# Side-chain swaps in a minibinder against a Mur ligase C-terminal domain

The target is a Mur ligase C-terminal domain-containing protein from a Planctomycetota bacterium: MIDNVEWYEDYAHHPTEIQYTLEGARELYPEAKIWALFQPHQATRFECFLDDFANSFANANEVLVLPIYSVREDEWAFPSDLRQQLVREIRRTNPSTRLIEFDAAIHDLPQWIRPGDVVVSLGAGNNDEIGKQIARTGVIV

The starting design is a 71-residue minibinder: MSREELKEEAIERLRRFHREVRYRRRRLRDDDDDDDDDDDYPGRKFIFSLNGVTIEVEQDANGNLTAEELN

Predicted structure:
Amino acid sequence: MIDNVEWYEDYAHHPTEIQYTLEGARELYPEAKIWALFQPHQATRFECFLDDFANSFANANEVLVLPIYSVREDEWAFPSDLRQQLVREIRRTNPSTRLIEFDAAIHDLPQWIRPGDVVVSLGAGNNDEIGKQIARTGVIV
Amino acid sequence: MSREELKEEAIERLRRFHREVRYRRRRLRDDDDDDDDDDDYPGRKFIFSLNGVTIEVEQDANGNLTAEELN
Repeated sequence: MIDNVEWYEDYAHHPTEIQYTLEGARELYPEAKIWALFQPHQATRFECFLDDFANSFANANEVLVLPIYSVREDEWAFPSDLRQQLVREIRRTNPSTRLIEFDAAIHDLPQWIRPGDVVVSLGAGNNDEIGKQIARTGVIV
Repeated sequence: MSREELKEEAIERLRRFHREVRYRRRRLRDDDDDDDDDDDYPGRKFIFSLNGVTIEVEQDANGNLTAEELN
């Protein structure tokens, strides 16, 4: 059960949008531990600007990268290691950045976050289901 | 704090979040000819839990914020 945790959902998925969103979150929570839960989106073609992600997450303490959201998997091909390339770029300023699977975000993230933490879920795909399922589990229990 | 006061607090926190993100987008790129229309969804949901009460705030298509207690 999550208690005393503030969870925001935001459509930001481009590097500058992510940067602005996390700067806003840090302004509101100057001393909180901020978790960025990021779902990359295939349609953004983010492989063309991977370098721009290096500083996008500077205001977060922890960054967790979900599987790439793909609407039509067979229509837009991308390198099989693109997600790992993204993590390497983010690690240049956020060394603890790691991959997380959808199931792990639902089941393990509630065990890692502590009262007073802030979660910012970033993406325009289905990443908002994670917070929704976590909140429902806490309510039902 | 009452359940209604918690709902109003949750709405206000999401409203503050929206303002900070929108304000920063304008400050950082107002001289590069970006329009302000692309910030329609700076933040659309807030989940807040205090003393076992979980509140979800959602923004509808018209920009209205509604709060629901999930218990």

The site spans a target strand (N4 to D10) and two helical stretches (E17 to L28 and D128 to R136). The binder lays its first helix against the earlier stretch and pairs its first strand with the target's. All structures here are predicted, and every binding outcome is computed from them, not measured.

Each variant is compared with the working design, the best one so far. Swaps always refer to binder positions.

## Q to R at position 59, L to I at position 70

Predicted affinity is essentially unchanged, and the starting design stays. Neither residue at 59 holds a steady target contact. In the binder's tail, L70 only grazes target A135 and V139, while I70 rests against A135, a small adjustment at the interface's edge.

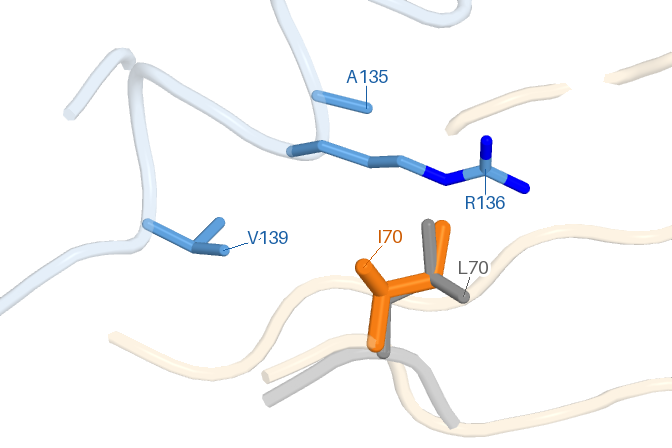
L to I at position 70 near target A135, R136 and V139, with the old side chain gray, the new one orange and target residues blue. Each close-up shows one of several predicted models, with close polar atoms joined by dashes; the text counts only contacts that most of the models share.

## F to Y at position 17, R to Y at position 25

This variant is expected to bind about as well, so neither swap is kept. The binder's F17 lies against target Y8, T21, A25 and L28. Tyrosine's hydroxyl allows a hydrogen bond to target D10, but T21 and A25 drop away. Binder Y25 retains target Y20 and adds packing and a hydrogen bond to the backbone of target E17. The polar gains may simply offset lost packing.

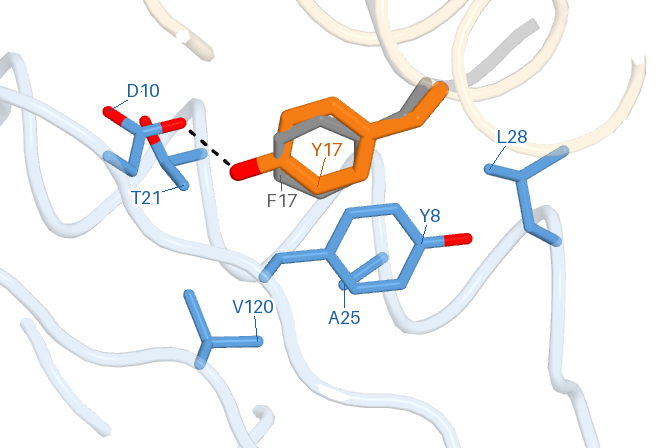
F to Y at position 17, with target Y8, D10, T21, A25 and L28.

## R to Y at position 25, L to M at position 28

Predicted affinity holds level, leaving the working design as it is. Binder Y25 again reaches target E17 as well as Y20, and M28 sits on that same Y20 ring, as leucine does. Both positions appear to tolerate other bulky side chains.

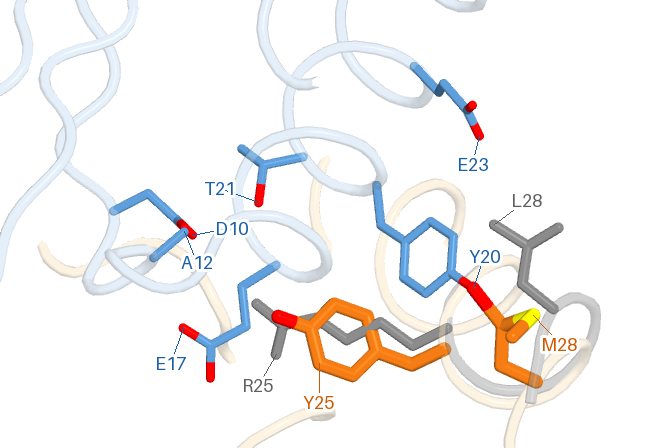
R to Y at position 25 and L to M at position 28, around target E17, Y20 and T21.

## R to V at position 24, L to A at position 28

This variant is expected to be a stronger binder and becomes the working design. Binder R24 forms a salt bridge with target E27; valine gives that up and lies against target Y20 and E23. Binder A28 still touches Y20. Meanwhile, the binder's R27 picks up salt bridges to target E23 and E27. Smaller side chains may let the helix settle while a neighbor takes over the charge pairing, though neither swap is tested alone.

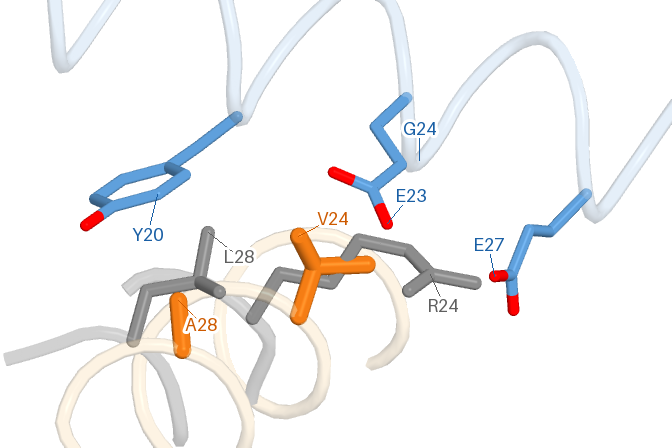
R to V at position 24 and L to A at position 28, facing target Y20, E23 and E27.

## V to I at position 24, R to L at position 25

Predicted affinity falls, and both swaps are dropped. Binder I24 keeps valine's partners, target Y20 and E23, and L25 keeps Y20. However, the salt bridge from binder R27 to target E27 disappears. Added bulk at 24 or lost charge at 25 could matter on this acidic helix.

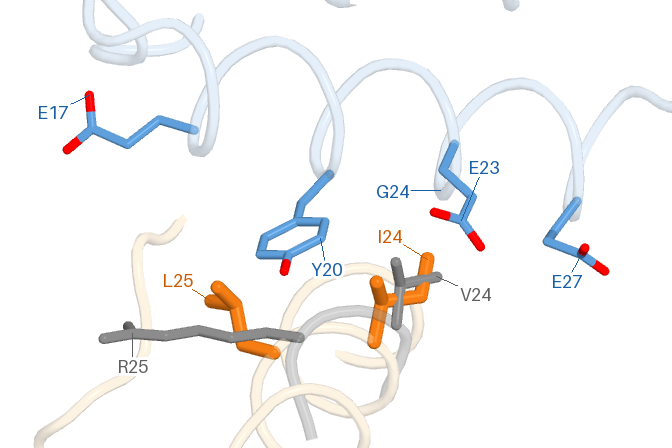
V to I at position 24 and R to L at position 25, near target E17, Y20, E23 and E27.

## F to V at position 17, A to G at position 28

The pair is expected to make a much weaker binder and is discarded. The prediction cannot place this variant reliably, so its contacts are unknown. Valine is probably too short to span target Y8, T21, A25 and L28 as phenylalanine does. Glycine has no side chain to offer target Y20 and tends to destabilize helices, so either swap could be responsible.

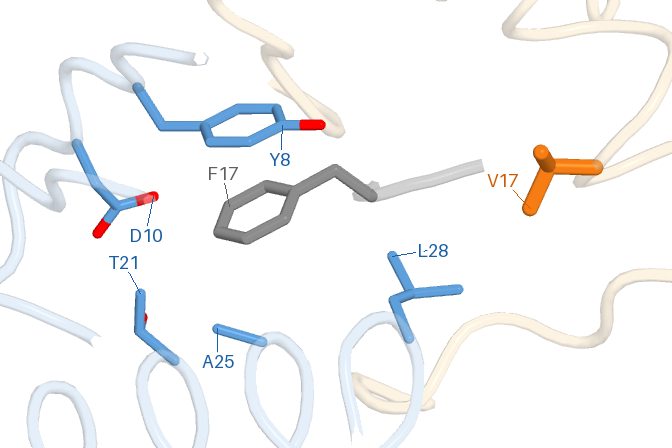
F to V at position 17, with the variant overlaid on the earlier design's pose beside target Y8, T21, A25 and L28.

## F to L at position 48, S to F at position 49

Predicted affinity rises, and both swaps carry forward. Position 48 makes only glancing contact either way. At 49, serine offers a backbone hydrogen bond to target N4. Phenylalanine keeps it, extends the pairing to target V5, and sets its ring among target I2, V5, W7, I134 and A135. Covering this hydrophobic patch between strand and helix is the likeliest source of the gain.

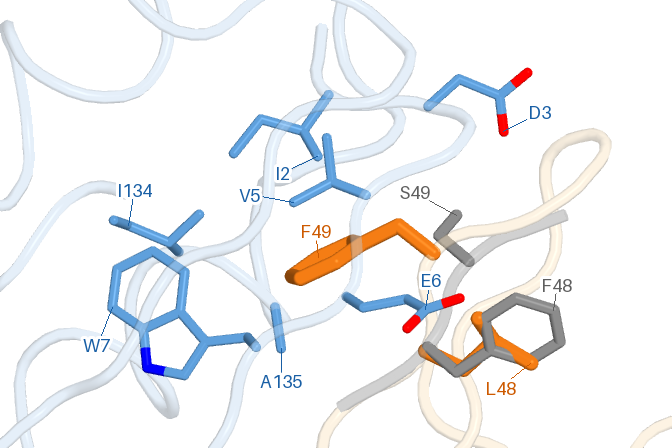
S to F at position 49 and F to L at position 48, with target I2, V5, E6, W7, I134 and A135.

## V to R at position 24, F to S at position 49

With these two starting residues restored, predicted affinity falls sharply, so the working design stands. Binder S49 preserves the strand pairing and hydrogen-bonds to the backbone of target I2, but leaves the hydrophobic patch bare. Binder R24 regains its salt bridge to target E27 as binder R27 loses its own. The missing ring looks the larger cost, although the swaps are not separated.

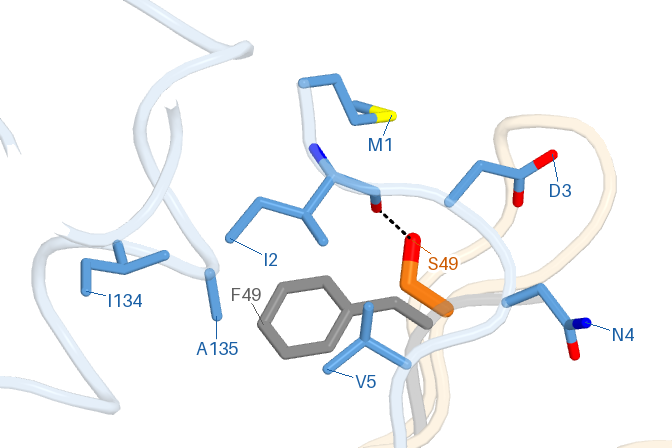
F to S at position 49, near target I2, N4, V5, I134 and A135.

## E to L at position 20, I to S at position 47

This variant is expected to be a far weaker binder and is set aside. Binder S47 keeps the backbone bond to target W7 but loses isoleucine's packing against target W7, G131 and A135. Binder L20 removes a like-charge clash with target E27, yet loses touch with target G24 and E27, retaining only L28. Backbone pairing alone seems unable to make up for the lost side-chain packing.

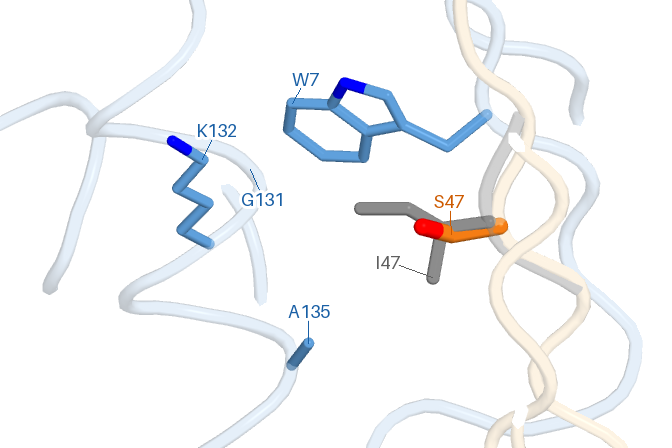
I to S at position 47, with target W7, G131, K132 and A135.

## R to K at position 44, K to S at position 45

Predicted affinity goes up, making this the new working design. In the loop before the binder's strand, R44 pairs with target D10; K44 instead lies along target E9, D10 and Y11 and bridges to D128. Binder K45 holds that D128 bridge beforehand, but sits close to the like charge of target K132. Serine removes the repulsion and keeps the backbone bond to target E9. Binder Y41 also gains a hydrogen bond to target D10. The positive charge appears better placed, though the credit belongs to the pair.

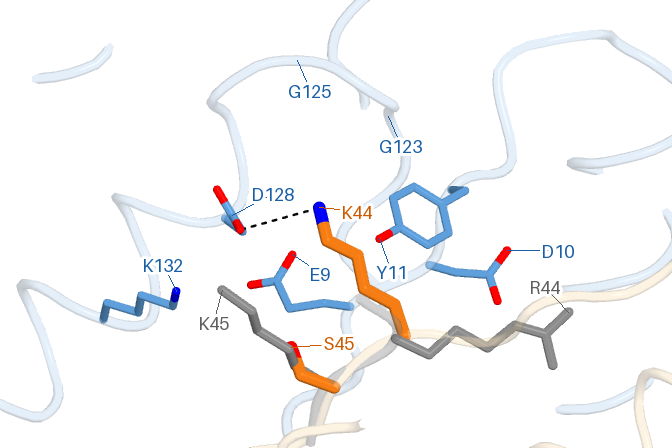
R to K at position 44 and K to S at position 45, with target E9, D10, Y11, D128 and K132.

## L to Q at position 50, E to L at position 56

There is no clear shift in predicted affinity, and neither swap is adopted. Binder L50 rests on target N4, which glutamine only brushes. On the second strand, L56 trades glutamate's salt bridge with target R136 for packing against target K132. Neither original contact looks essential.

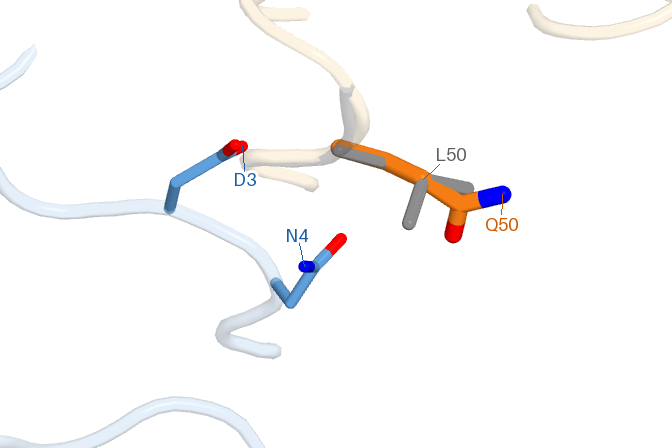
L to Q at position 50, beside target D3 and N4.

## E to Q at position 20, N to D at position 51

Expected binding stays about the same, as does the working design. Binder Q20 turns the like-charge approach to target E27 into a hydrogen bond while still touching target G24 and L28. Binder D51 keeps its backbone bond to target D3. The chemistry at 20 looks more favorable, and the contacts do not explain why no gain follows.

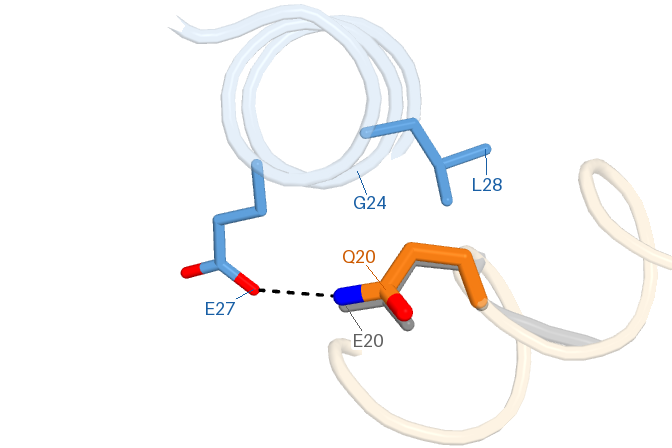
E to Q at position 20, with target G24, E27 and L28.

## V to Y at position 24, I to Y at position 47

The result is expected to be a weaker binder, so it is not kept. Both rings find extra partners: binder Y24 adds target G24 and a hydrogen bond to E27, while Y47 adds target W7 and K132. But binder K44 loses target D128, and binder F49 loses target W7. The larger side chains may be displacing useful neighbors.

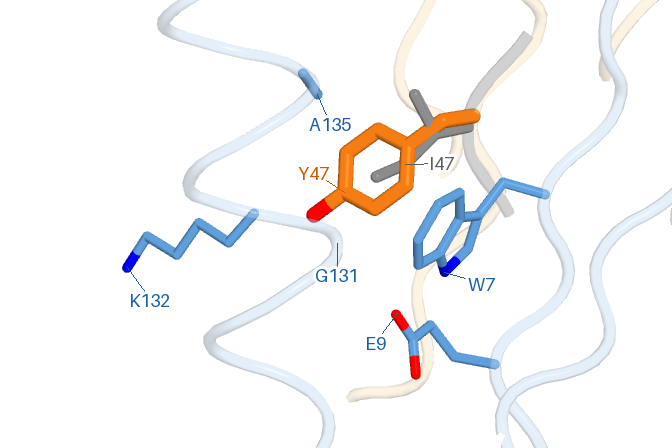
I to Y at position 47, among target W7, E9, G131, K132 and A135.

## D to P at position 36, G to L at position 43

Predicted affinity barely moves, and the swaps are left behind. Both lie in the binder's long loop, where 36 has no lasting target contact and 43 only skims target Y11, before and after. Binder K44 exchanges its bridge to target D128 for a hydrogen bond to the backbone of target G123, suggesting that the bridge is replaceable.

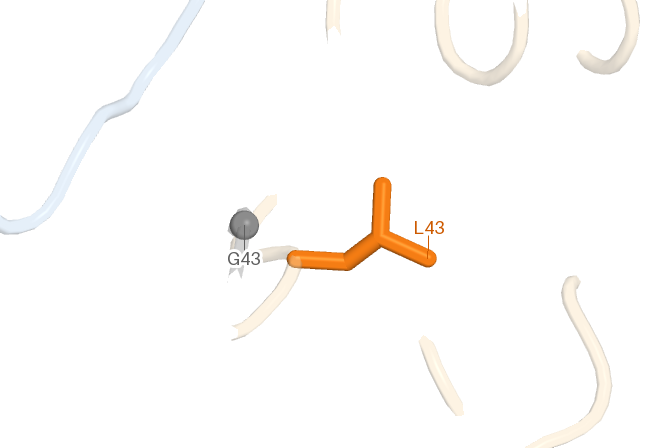
G to L at position 43, with no target residue near enough to draw.

## F to Y at position 17, F to Y at position 49

Predicted affinity falls, and both phenylalanines stay. Binder Y17 again trades target T21 and A25 for a hydrogen bond to D10. Binder Y49 keeps the strand pairing but loses target W7 and I134, touching D3 instead. Since Y17 is tolerated in an earlier variant, a hydroxyl in the hydrophobic patch at 49 is the more likely culprit.

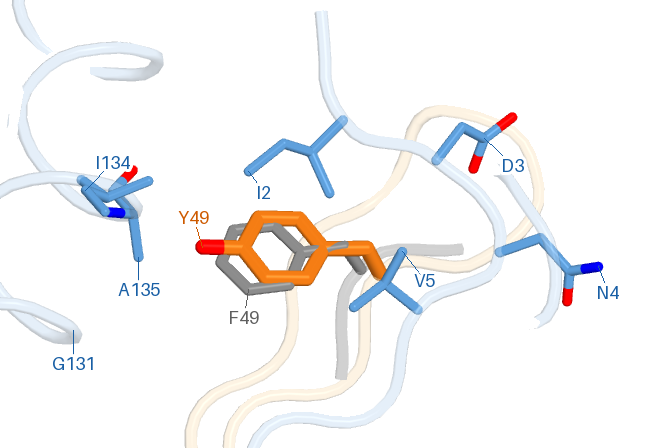
F to Y at position 49, with target I2, D3, V5, I134 and A135.

## N to D at position 51, L to I at position 70

This variant is expected to bind comparably and does not replace the working design. Binder D51 loses the backbone bond to target D3 this time, while I70 touches target R136 in addition to A135. Both changes look peripheral.

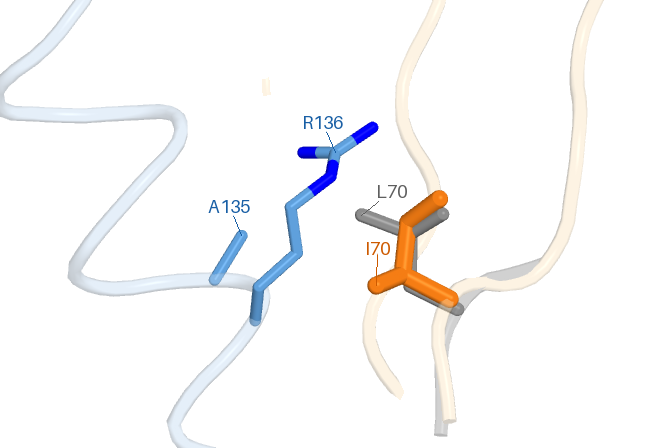
L to I at position 70, next to target A135 and R136.

## N to D at position 51, T to S at position 54

Predicted affinity stays level, so neither swap is retained. Here binder D51 holds its backbone bond to target D3, and S54 touches target A135 just as threonine does. The methyl group lost at 54 seems dispensable.

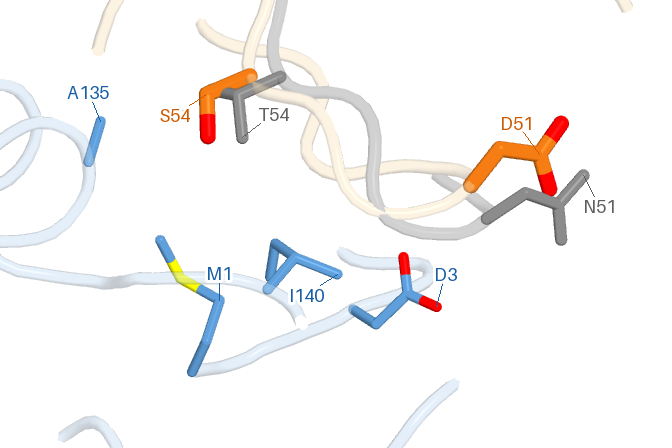
T to S at position 54 and N to D at position 51, near target D3, A135 and I140.

## The final design and what this target wants

The best design overall carries V24, A28, K44, S45, L48 and F49. Its interface is confidently predicted, and it is expected to be a much stronger binder than the start.

Final sequence: MSREELKEEAIERLRRFHREVRYVRRRARDDDDDDDDDDDYPGKSFILFLNGVTIEVEQDANGNLTAEELN

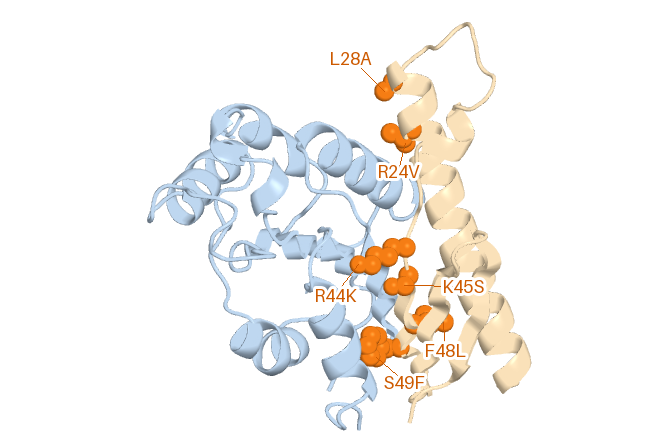
The final complex, with the target pale blue, the binder pale orange and side chains that differ from the start as orange spheres.

The predictions favor a binder strand paired with the target's N4 to E9 edge and backed by hydrophobic side chains. They favor phenylalanine at binder 49, between target V5, W7 and I134, and isoleucine at 47, against target G131 and A135. Variants with serine or tyrosine at either position fare worse, always alongside another swap.

On the binder's helix, the favored arrangement is an aromatic ring at 17, near target Y8 and L28, with compact valine at 24 and alanine at 28 against target Y20. Larger residues at 24 appear only in variants with lower predicted affinity, and valine at 17 combined with glycine at 28 is best avoided.

Where the binder's loop meets its strand, the predictions favor lysine at 44, toward the acidic target residues E9, D10 and D128, with small, neutral serine at 45 to avoid a like charge beside target K132.